The target is a plasmid stabilization protein, possibly a single domain of it, and the binder is a 93-residue miniprotein.

Target sequence: MNVHWTHNAIEHLANIYEYITLNSPTYARQMVDRLTRRSAQIADQPLSGRRVPEYPAEDVRELIENPYRIIYRIKKDRIDVLAVIHGARLMPDAFEKNGG

Starting binder: EDEDEREIYSLVEIEYDEDKDTFELKLNGTWITIDLDDFDNEEEEDKLYEKWKEKFGEDYADKLLLLIKVLKYIDRDERRELLRKYFEKLFKK

Predicted starting complex, target first:
């Protein structure tokens, strides 16, 4: 399957880059690389991501590339990356460990 | 004293060659050919980034890398338009 990034997802990625690069251009570049490589892996295993509770009626899934969520939709012929968002606000139990 | 750097940011032209699946970028008078297959290899990608950094500066090299890394995930009929639009946002003033 081919992976396609929507304009919305690209804008999210650009905003992430611009935010990180204020303090560390090297880390900003590395994060862009990690996010794009992570989304490319979706093509090999489209069903490996979690279903997203916010859109249960659609084939929408997520992959985690901490601290971001890569939101994608599985279509007949391709996969659309819909958004790349910061995951901390909706899943604090998933990211923070009281025993950790 | 930083007027020379403003010339580097002033103009970007982008041409997509469908036959070769390559992008040709004109960045401040210099043509660069980008082959999307080169970015399947992390070592080759790093070499190209360092070349761009030395030639155009770190800011330009970072922006070029960002844009190029997502190009292969955009529909071909949208690539030319989105590249131009996104470049203008990143390289404005």

The site runs from a strand at target residues Val3 to Trp5 across two helical stretches, His7 to Glu18 and Pro25 to Ser39, with Arg78 in a loop. All structures and binding effects described here are computed, not measured. The starting binder, which is the first lead, has no reliably modelled position on the target.

## Candidate 1: positions 45 and 69

The E45D+K69T variant is predicted to bind more weakly than the start. The mutations shorten an acid in binder helix 2 and remove a positive charge from helix 3. Neither design docks convincingly, so contacts cannot explain the difference.

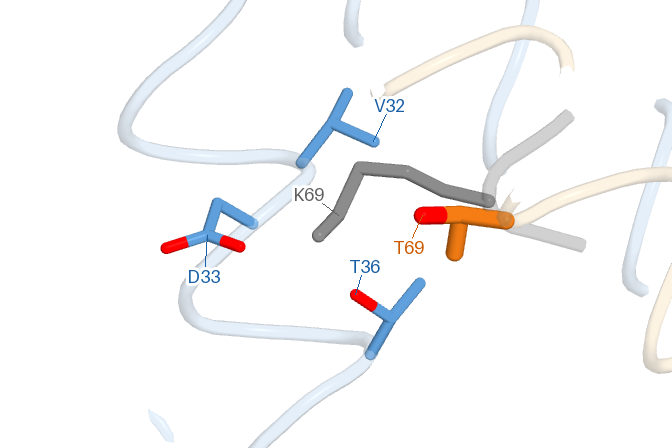
K69T near target Val32, Asp33 and Thr36, with the old side chain gray, the new one orange and target residues blue. Throughout, dashed lines are the polar contacts of just the one model drawn; the description keeps to bonds found in a majority of the models.

## Candidate 2: positions 62 and 75

Were the binder to take on D62E+D75E, the expected result would be a loss of binding. Both acids, in helix 3 and the following loop, lengthen but keep their charge. The placement remains uncertain, and the start stays the lead.

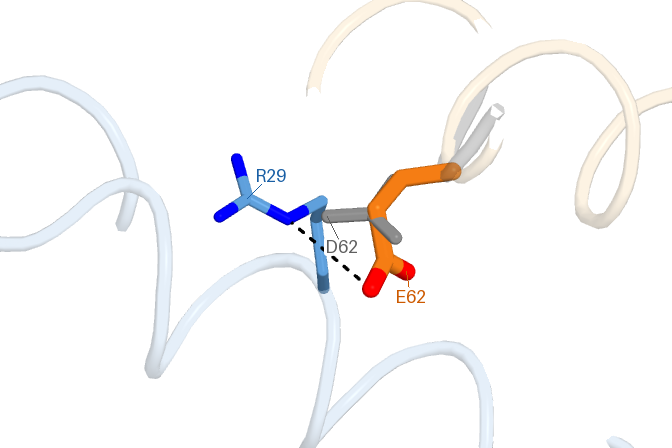
D62E near target Arg29, with the old binder laid onto the new pose.

## Candidate 3: positions 62 and 73

With D62N+Y73L, the binder is predicted to outbind the start. A credible pose appears, with helix 3 lying across the site. Binder Asn62 rests against target Tyr17 and hydrogen-bonds to the backbone of Pro25, while binder Leu73 meets target Trp5 and Thr36. A neutral amide and a compact hydrophobe plausibly suit these surfaces, though their contributions cannot be separated. This becomes the current lead.

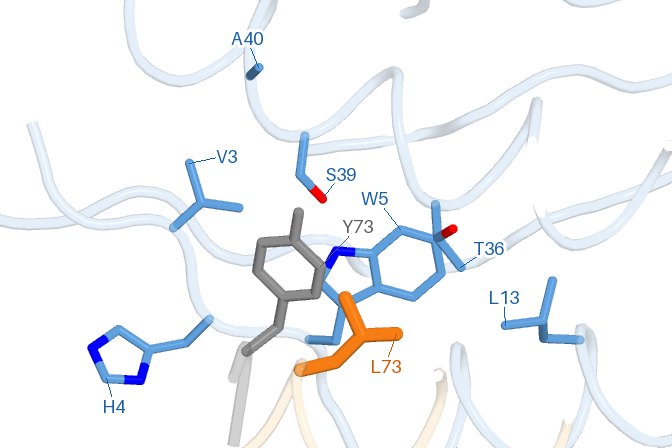
Y73L among target residues including Trp5, Leu13 and Thr36.

## Candidate 4: positions 82 and 86

Modelled next is L82I+Y86I, which appears to enhance binding. In helix 4, Ile82 keeps leucine's contact with target His7. Ile86 retains target Ile10 but gives up tyrosine's contacts with Glu11 and Ala14, and binder Lys89 loses its salt bridge to Glu11.

The compensation may lie in helix 3, where Lys69 reaches target Thr36, and Leu73 gains contact with target Ile10 and a backbone hydrogen bond to Trp5. Both mutations are carried forward.

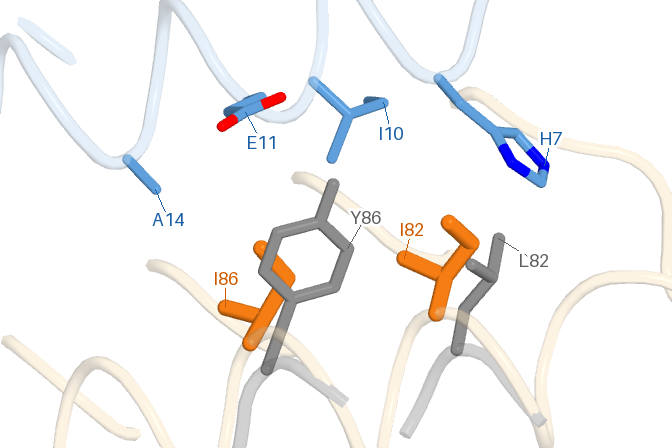
L82I+Y86I beside target His7, Ile10, Glu11 and Ala14.

## Candidate 5: positions 63 and 70

For K63E+V70Q, the computed verdict is strongly detrimental. In the current lead, binder Lys63 lies against target Tyr17 and binder Val70 against target Ile10; the variant no longer has a dependable pose. A polar amide is probably costly on that hydrophobic patch, although the charge reversal at 63 could also be responsible.

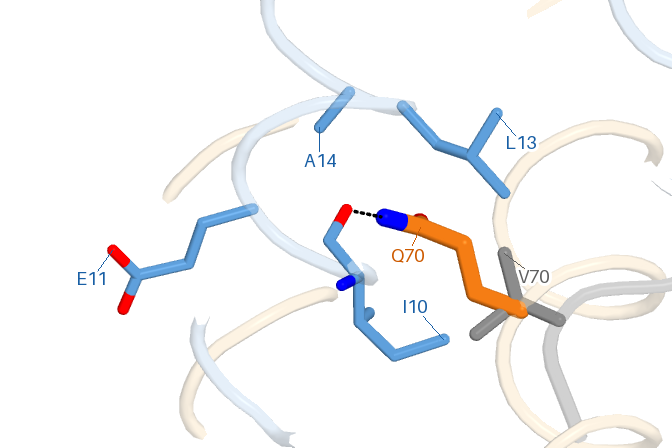
V70Q beside target Ile10, Glu11, Leu13 and Ala14.

## Candidate 6: positions 62 and 65

Against the current lead, N62W+L65Y is predicted to bind more weakly. Binder Trp62 spreads over target Tyr17, Pro25, Thr26 and Arg29, exchanging the hydrogen bond to Pro25 for one to Tyr17. Binder Tyr65 keeps leucine's contact with Arg29 and adds a hydrogen bond to Asp33. However, binder Lys69 leaves target Thr36, suggesting that the two bulky rings disturb how helix 3 sits.

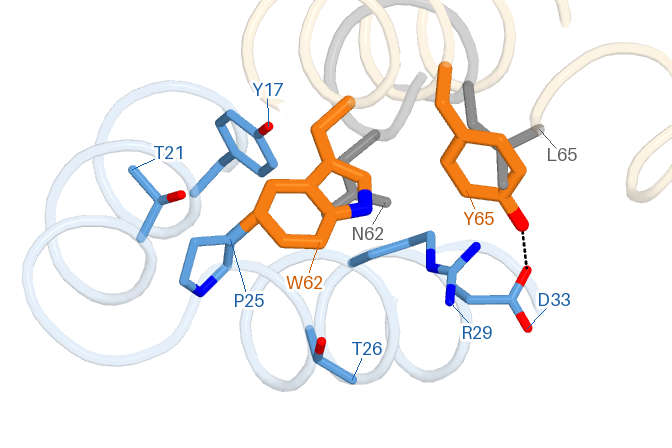
N62W+L65Y with target Tyr17, Pro25, Thr26, Arg29 and Asp33.

## Candidate 7: positions 49 and 86

Introducing Y49L+I86N would, by prediction, cost binding. Leu49 in binder helix 2 still touches target Arg29, but Asn86 abandons target Ile10 for His7. The pose shifts, and binder residues 62, 69 and 73 each lose an interaction. Position 86 probably needs a nonpolar surface to cover Ile10, though the smaller residue at 49 may contribute.

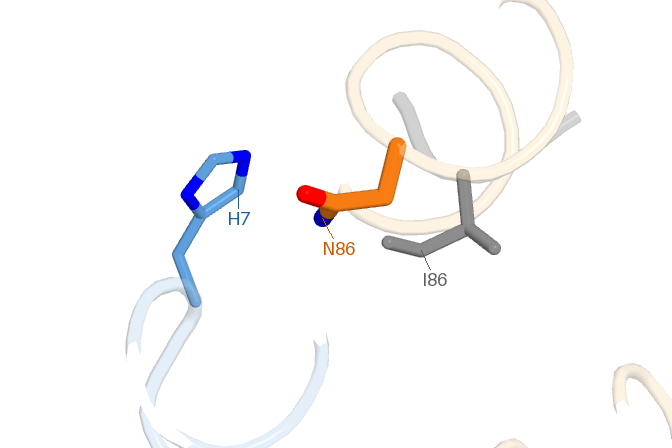
I86N near target His7, with the old binder laid onto the new pose.

## Candidate 8: positions 42 and 66

As long as E42Q+L66V is included, the binder is expected to outbind the current lead. Gln42 in helix 2 replaces a salt bridge to target Arg37 with a hydrogen bond, and Val66 keeps leucine's contacts with target Tyr17 and Val32.

Binder Val70 now reaches target Leu13 and binder Ile86 reaches Ala14, although Leu73 loses its backbone bond to Trp5. The smaller valine may let the helices settle closer. The pair joins the lead.

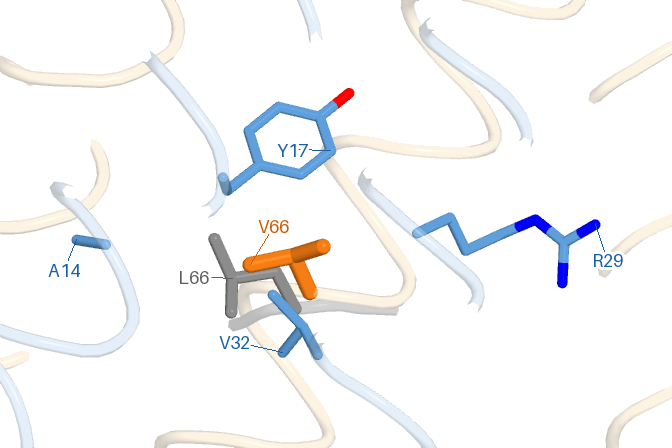
L66V among target Ala14, Tyr17, Arg29 and Val32.

## Candidate 9: positions 49 and 89

Here the model carries Y49F+K89R, and binding appears to improve. Phe49 loses tyrosine's hydrogen bond to target Arg29 but stays against it. In helix 4, Arg89 keeps lysine's contacts with target Ala14 and Asn15, and trades packing against Glu11 and Glu18 for a salt bridge to Glu18.

Binder Val66 gains target Arg29, while binder Asn62 loses Tyr17 and binder Ile86 loses Ala14. Arginine's broad charged group plausibly suits this acidic face. Both mutations are kept.

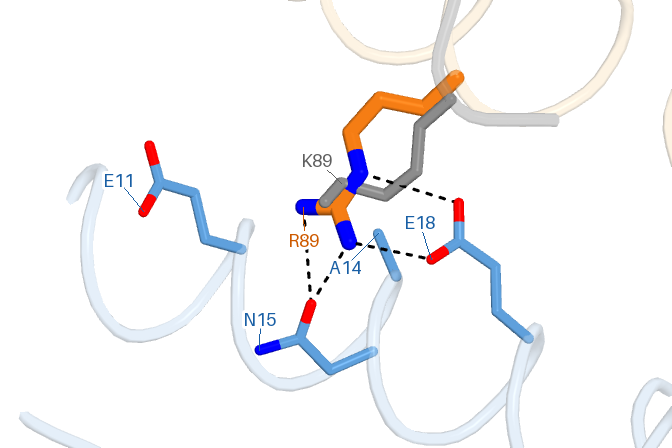
K89R facing target Glu11, Ala14, Asn15 and Glu18.

## Candidate 10: positions 70 and 86

The prediction for V70M+I86Y is favorable. Met70 covers target Ile10 and Leu13, as valine does, with a longer, more flexible chain. The restored Tyr86 spans target Ile10 and Ala14 and hydrogen-bonds to Glu11. Binder Arg89 leaves Ala14 but now bridges both Glu11 and Glu18, and Leu73 regains its backbone bond to Trp5.

This becomes the current lead. Since position 86 has now changed in both directions within successful pairs, the earlier gain need not have come from Ile86.

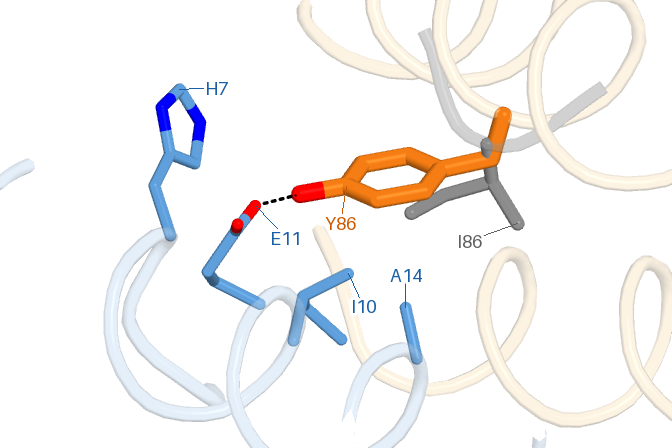
I86Y beside target His7, Ile10, Glu11 and Ala14.

## Candidate 11: positions 63 and 65

The K63H+L65A variant is computed to bind less tightly than the current lead. His63 adds hydrogen bonding to target Tyr17, Ala65 still touches target Arg29, and binder Leu90 gains Glu18. Yet binder Lys69 slips off target Thr36. Alanine's smaller surface may support helix 3 less well, or histidine may be a poor substitute for lysine's long chain.

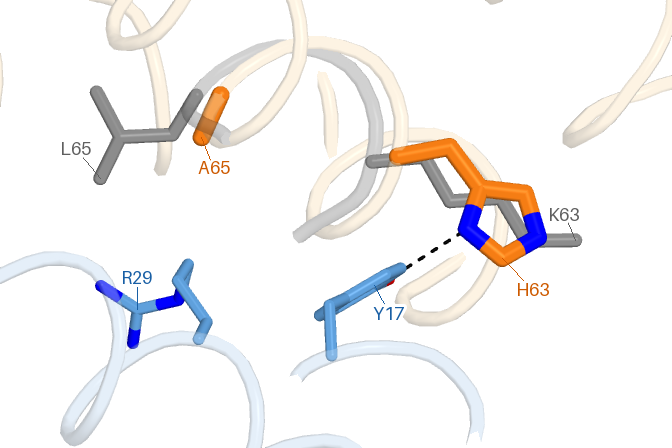
K63H+L65A with target Tyr17 and Arg29.

## Candidate 12: positions 65 and 90

Were the binder to adopt L65R+L90D, a large loss of binding would be expected. Binder Leu65 lies against target Arg29 and binder Leu90 against target Tyr17. Their replacements put like charges together, Arg65 beside Arg29 and Asp90 beside Glu18, while binder residues 42 and 49 lose their contacts. Repulsion combined with lost hydrophobic packing is the likely cause.

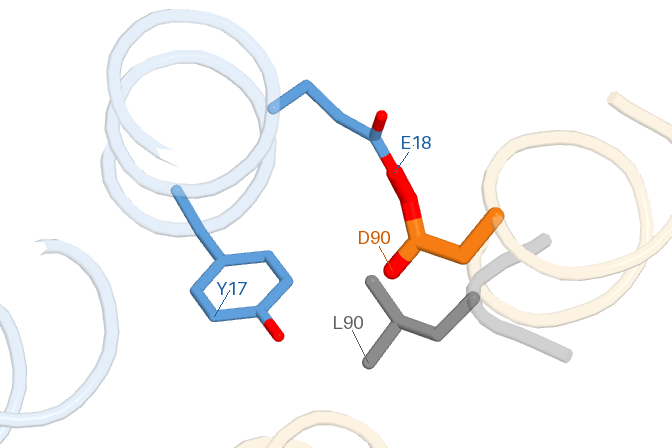
L90D near target Tyr17 and Glu18.

## Candidate 13: positions 74 and 78

With I74E+E78Y, the binder is predicted to underperform the current lead. Loop residue 74 exchanges packing on target Ile10 for a hydrogen bond to His7. In helix 4, binder Glu78 bonds to target His4 and His7, whereas Tyr78 finds no stable partner. Binder Lys69, Met70 and Leu73 also lose interactions, suggesting that this end of the interface loosens.

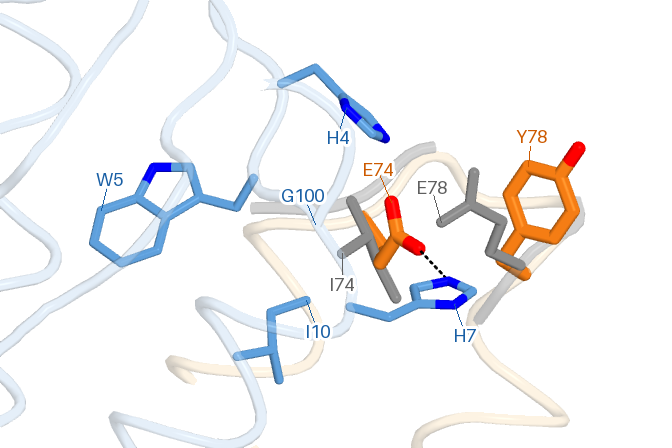
I74E+E78Y near target His4, Trp5, His7 and Ile10.

## Candidate 14: positions 42 and 86

In the model, Q42Y+Y86L appears to impair binding. Tyr42 preserves the hydrogen bond to target Arg37 and adds packing. Leu86 keeps only target Ile10, giving up Ala14 and the bond to Glu11, although binder Arg89 takes over Ala14. This is consistent with tyrosine being useful at 86 in this lead, but neither mutation is tested alone.

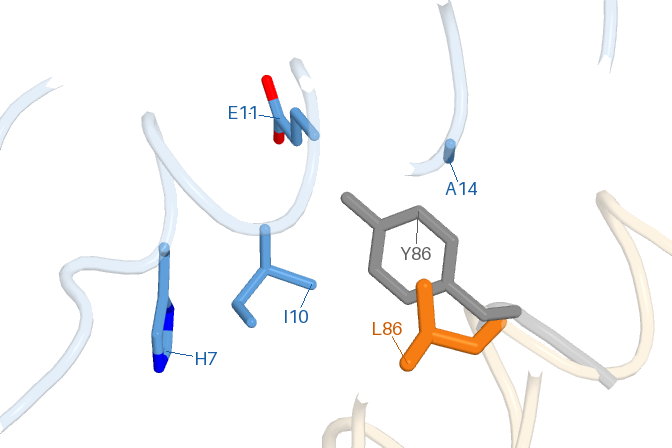
Y86L beside target His7, Ile10, Glu11 and Ala14.

## Candidate 15: positions 58 and 63

For E58D+K63R, the computed verdict is detrimental. Glu58 in binder helix 3 hydrogen-bonds to target Thr26, and aspartate, one carbon shorter, seems unable to hold that contact. Arg63 lies against target Tyr17 as lysine does, while binder Lys69 again loses Thr36.

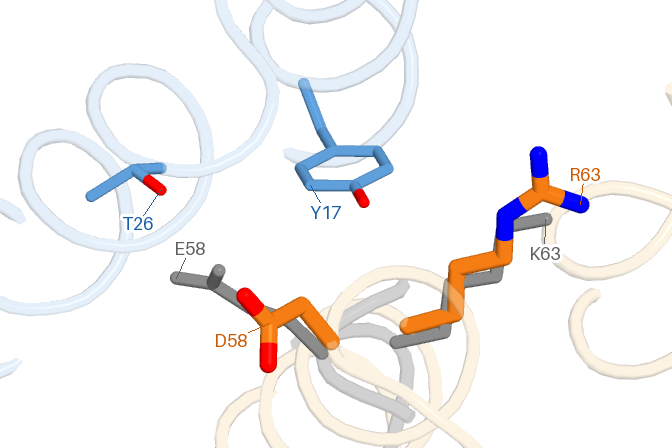
E58D+K63R with target Tyr17 and Thr26.

## Candidate 16: positions 62 and 89

Relative to the current lead, N62E+R89N is predicted to bind far more weakly. Glu62 turns a hydrogen bond to target Arg29 into a salt bridge. Asn89, however, only grazes target Glu18, losing both salt bridges and the bond to Asn15, and binder residues 42 and 49 disengage. Removing the long cation is the likelier cause, though an acid at 62 also features in the earliest, poorly placed designs.

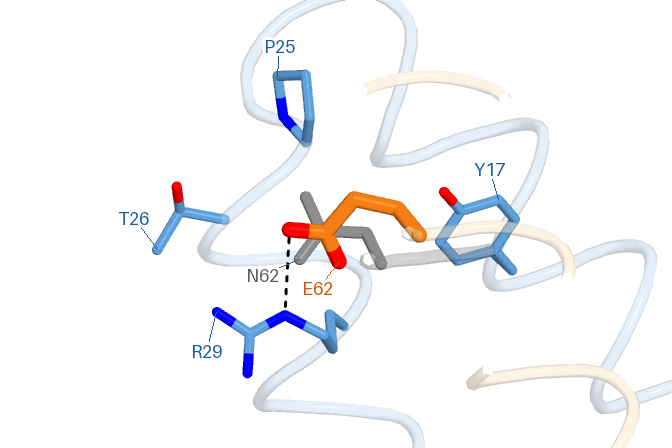
N62E near target Tyr17, Pro25, Thr26 and Arg29.

## The resulting design

The best design is candidate 10, which carries E42Q+Y49F+D62N+L66V+V70M+Y73L+L82I+K89R relative to the start. It has a confidently modelled interface and far better predicted binding.

Final binder: EDEDEREIYSLVEIEYDEDKDTFELKLNGTWITIDLDDFDNQEEEDKLFEKWKEKFGEDYANKLLVLIKMLKLIDRDERREILRKYFERLFKK

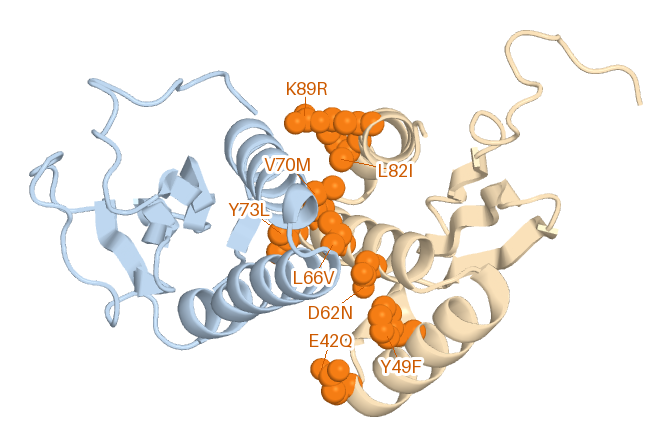
The final complex, with the target pale blue, the binder pale orange and side chains that differ from the start as orange spheres.

## What the target asks of a binder

Because every candidate pairs two mutations, preferences at single positions remain inferences. The predictions favor a hydrophobic center: binder Met70, Leu73, Ile74 and Tyr86 around target Ile10, with Leu73 also meeting Trp5. Binder Val66, Leu90 and the chain of Lys63 cover target Tyr17, while Phe49 and Leu65 lie along Arg29 and Ile82 along His7.

At the rim, they favor polar side chains with suitable reach. Binder Arg89 spans target Glu11 and Glu18, with Lys85 also pairing with Glu11. Binder Glu78 meets the two histidines, Glu58 meets Thr26, and Lys69 meets Asp33 and Thr36. Neutral amides at 42 and 62 serve target Arg37 and Arg29.

The predictions argue against polar residues on the Ile10 patch, new like charges beside Arg29 or Glu18, bulky rings at 62 and 65 together, and shortening residues 58 or 89. An added hydrogen bond or salt bridge does not reliably improve predicted binding when contacts elsewhere are lost.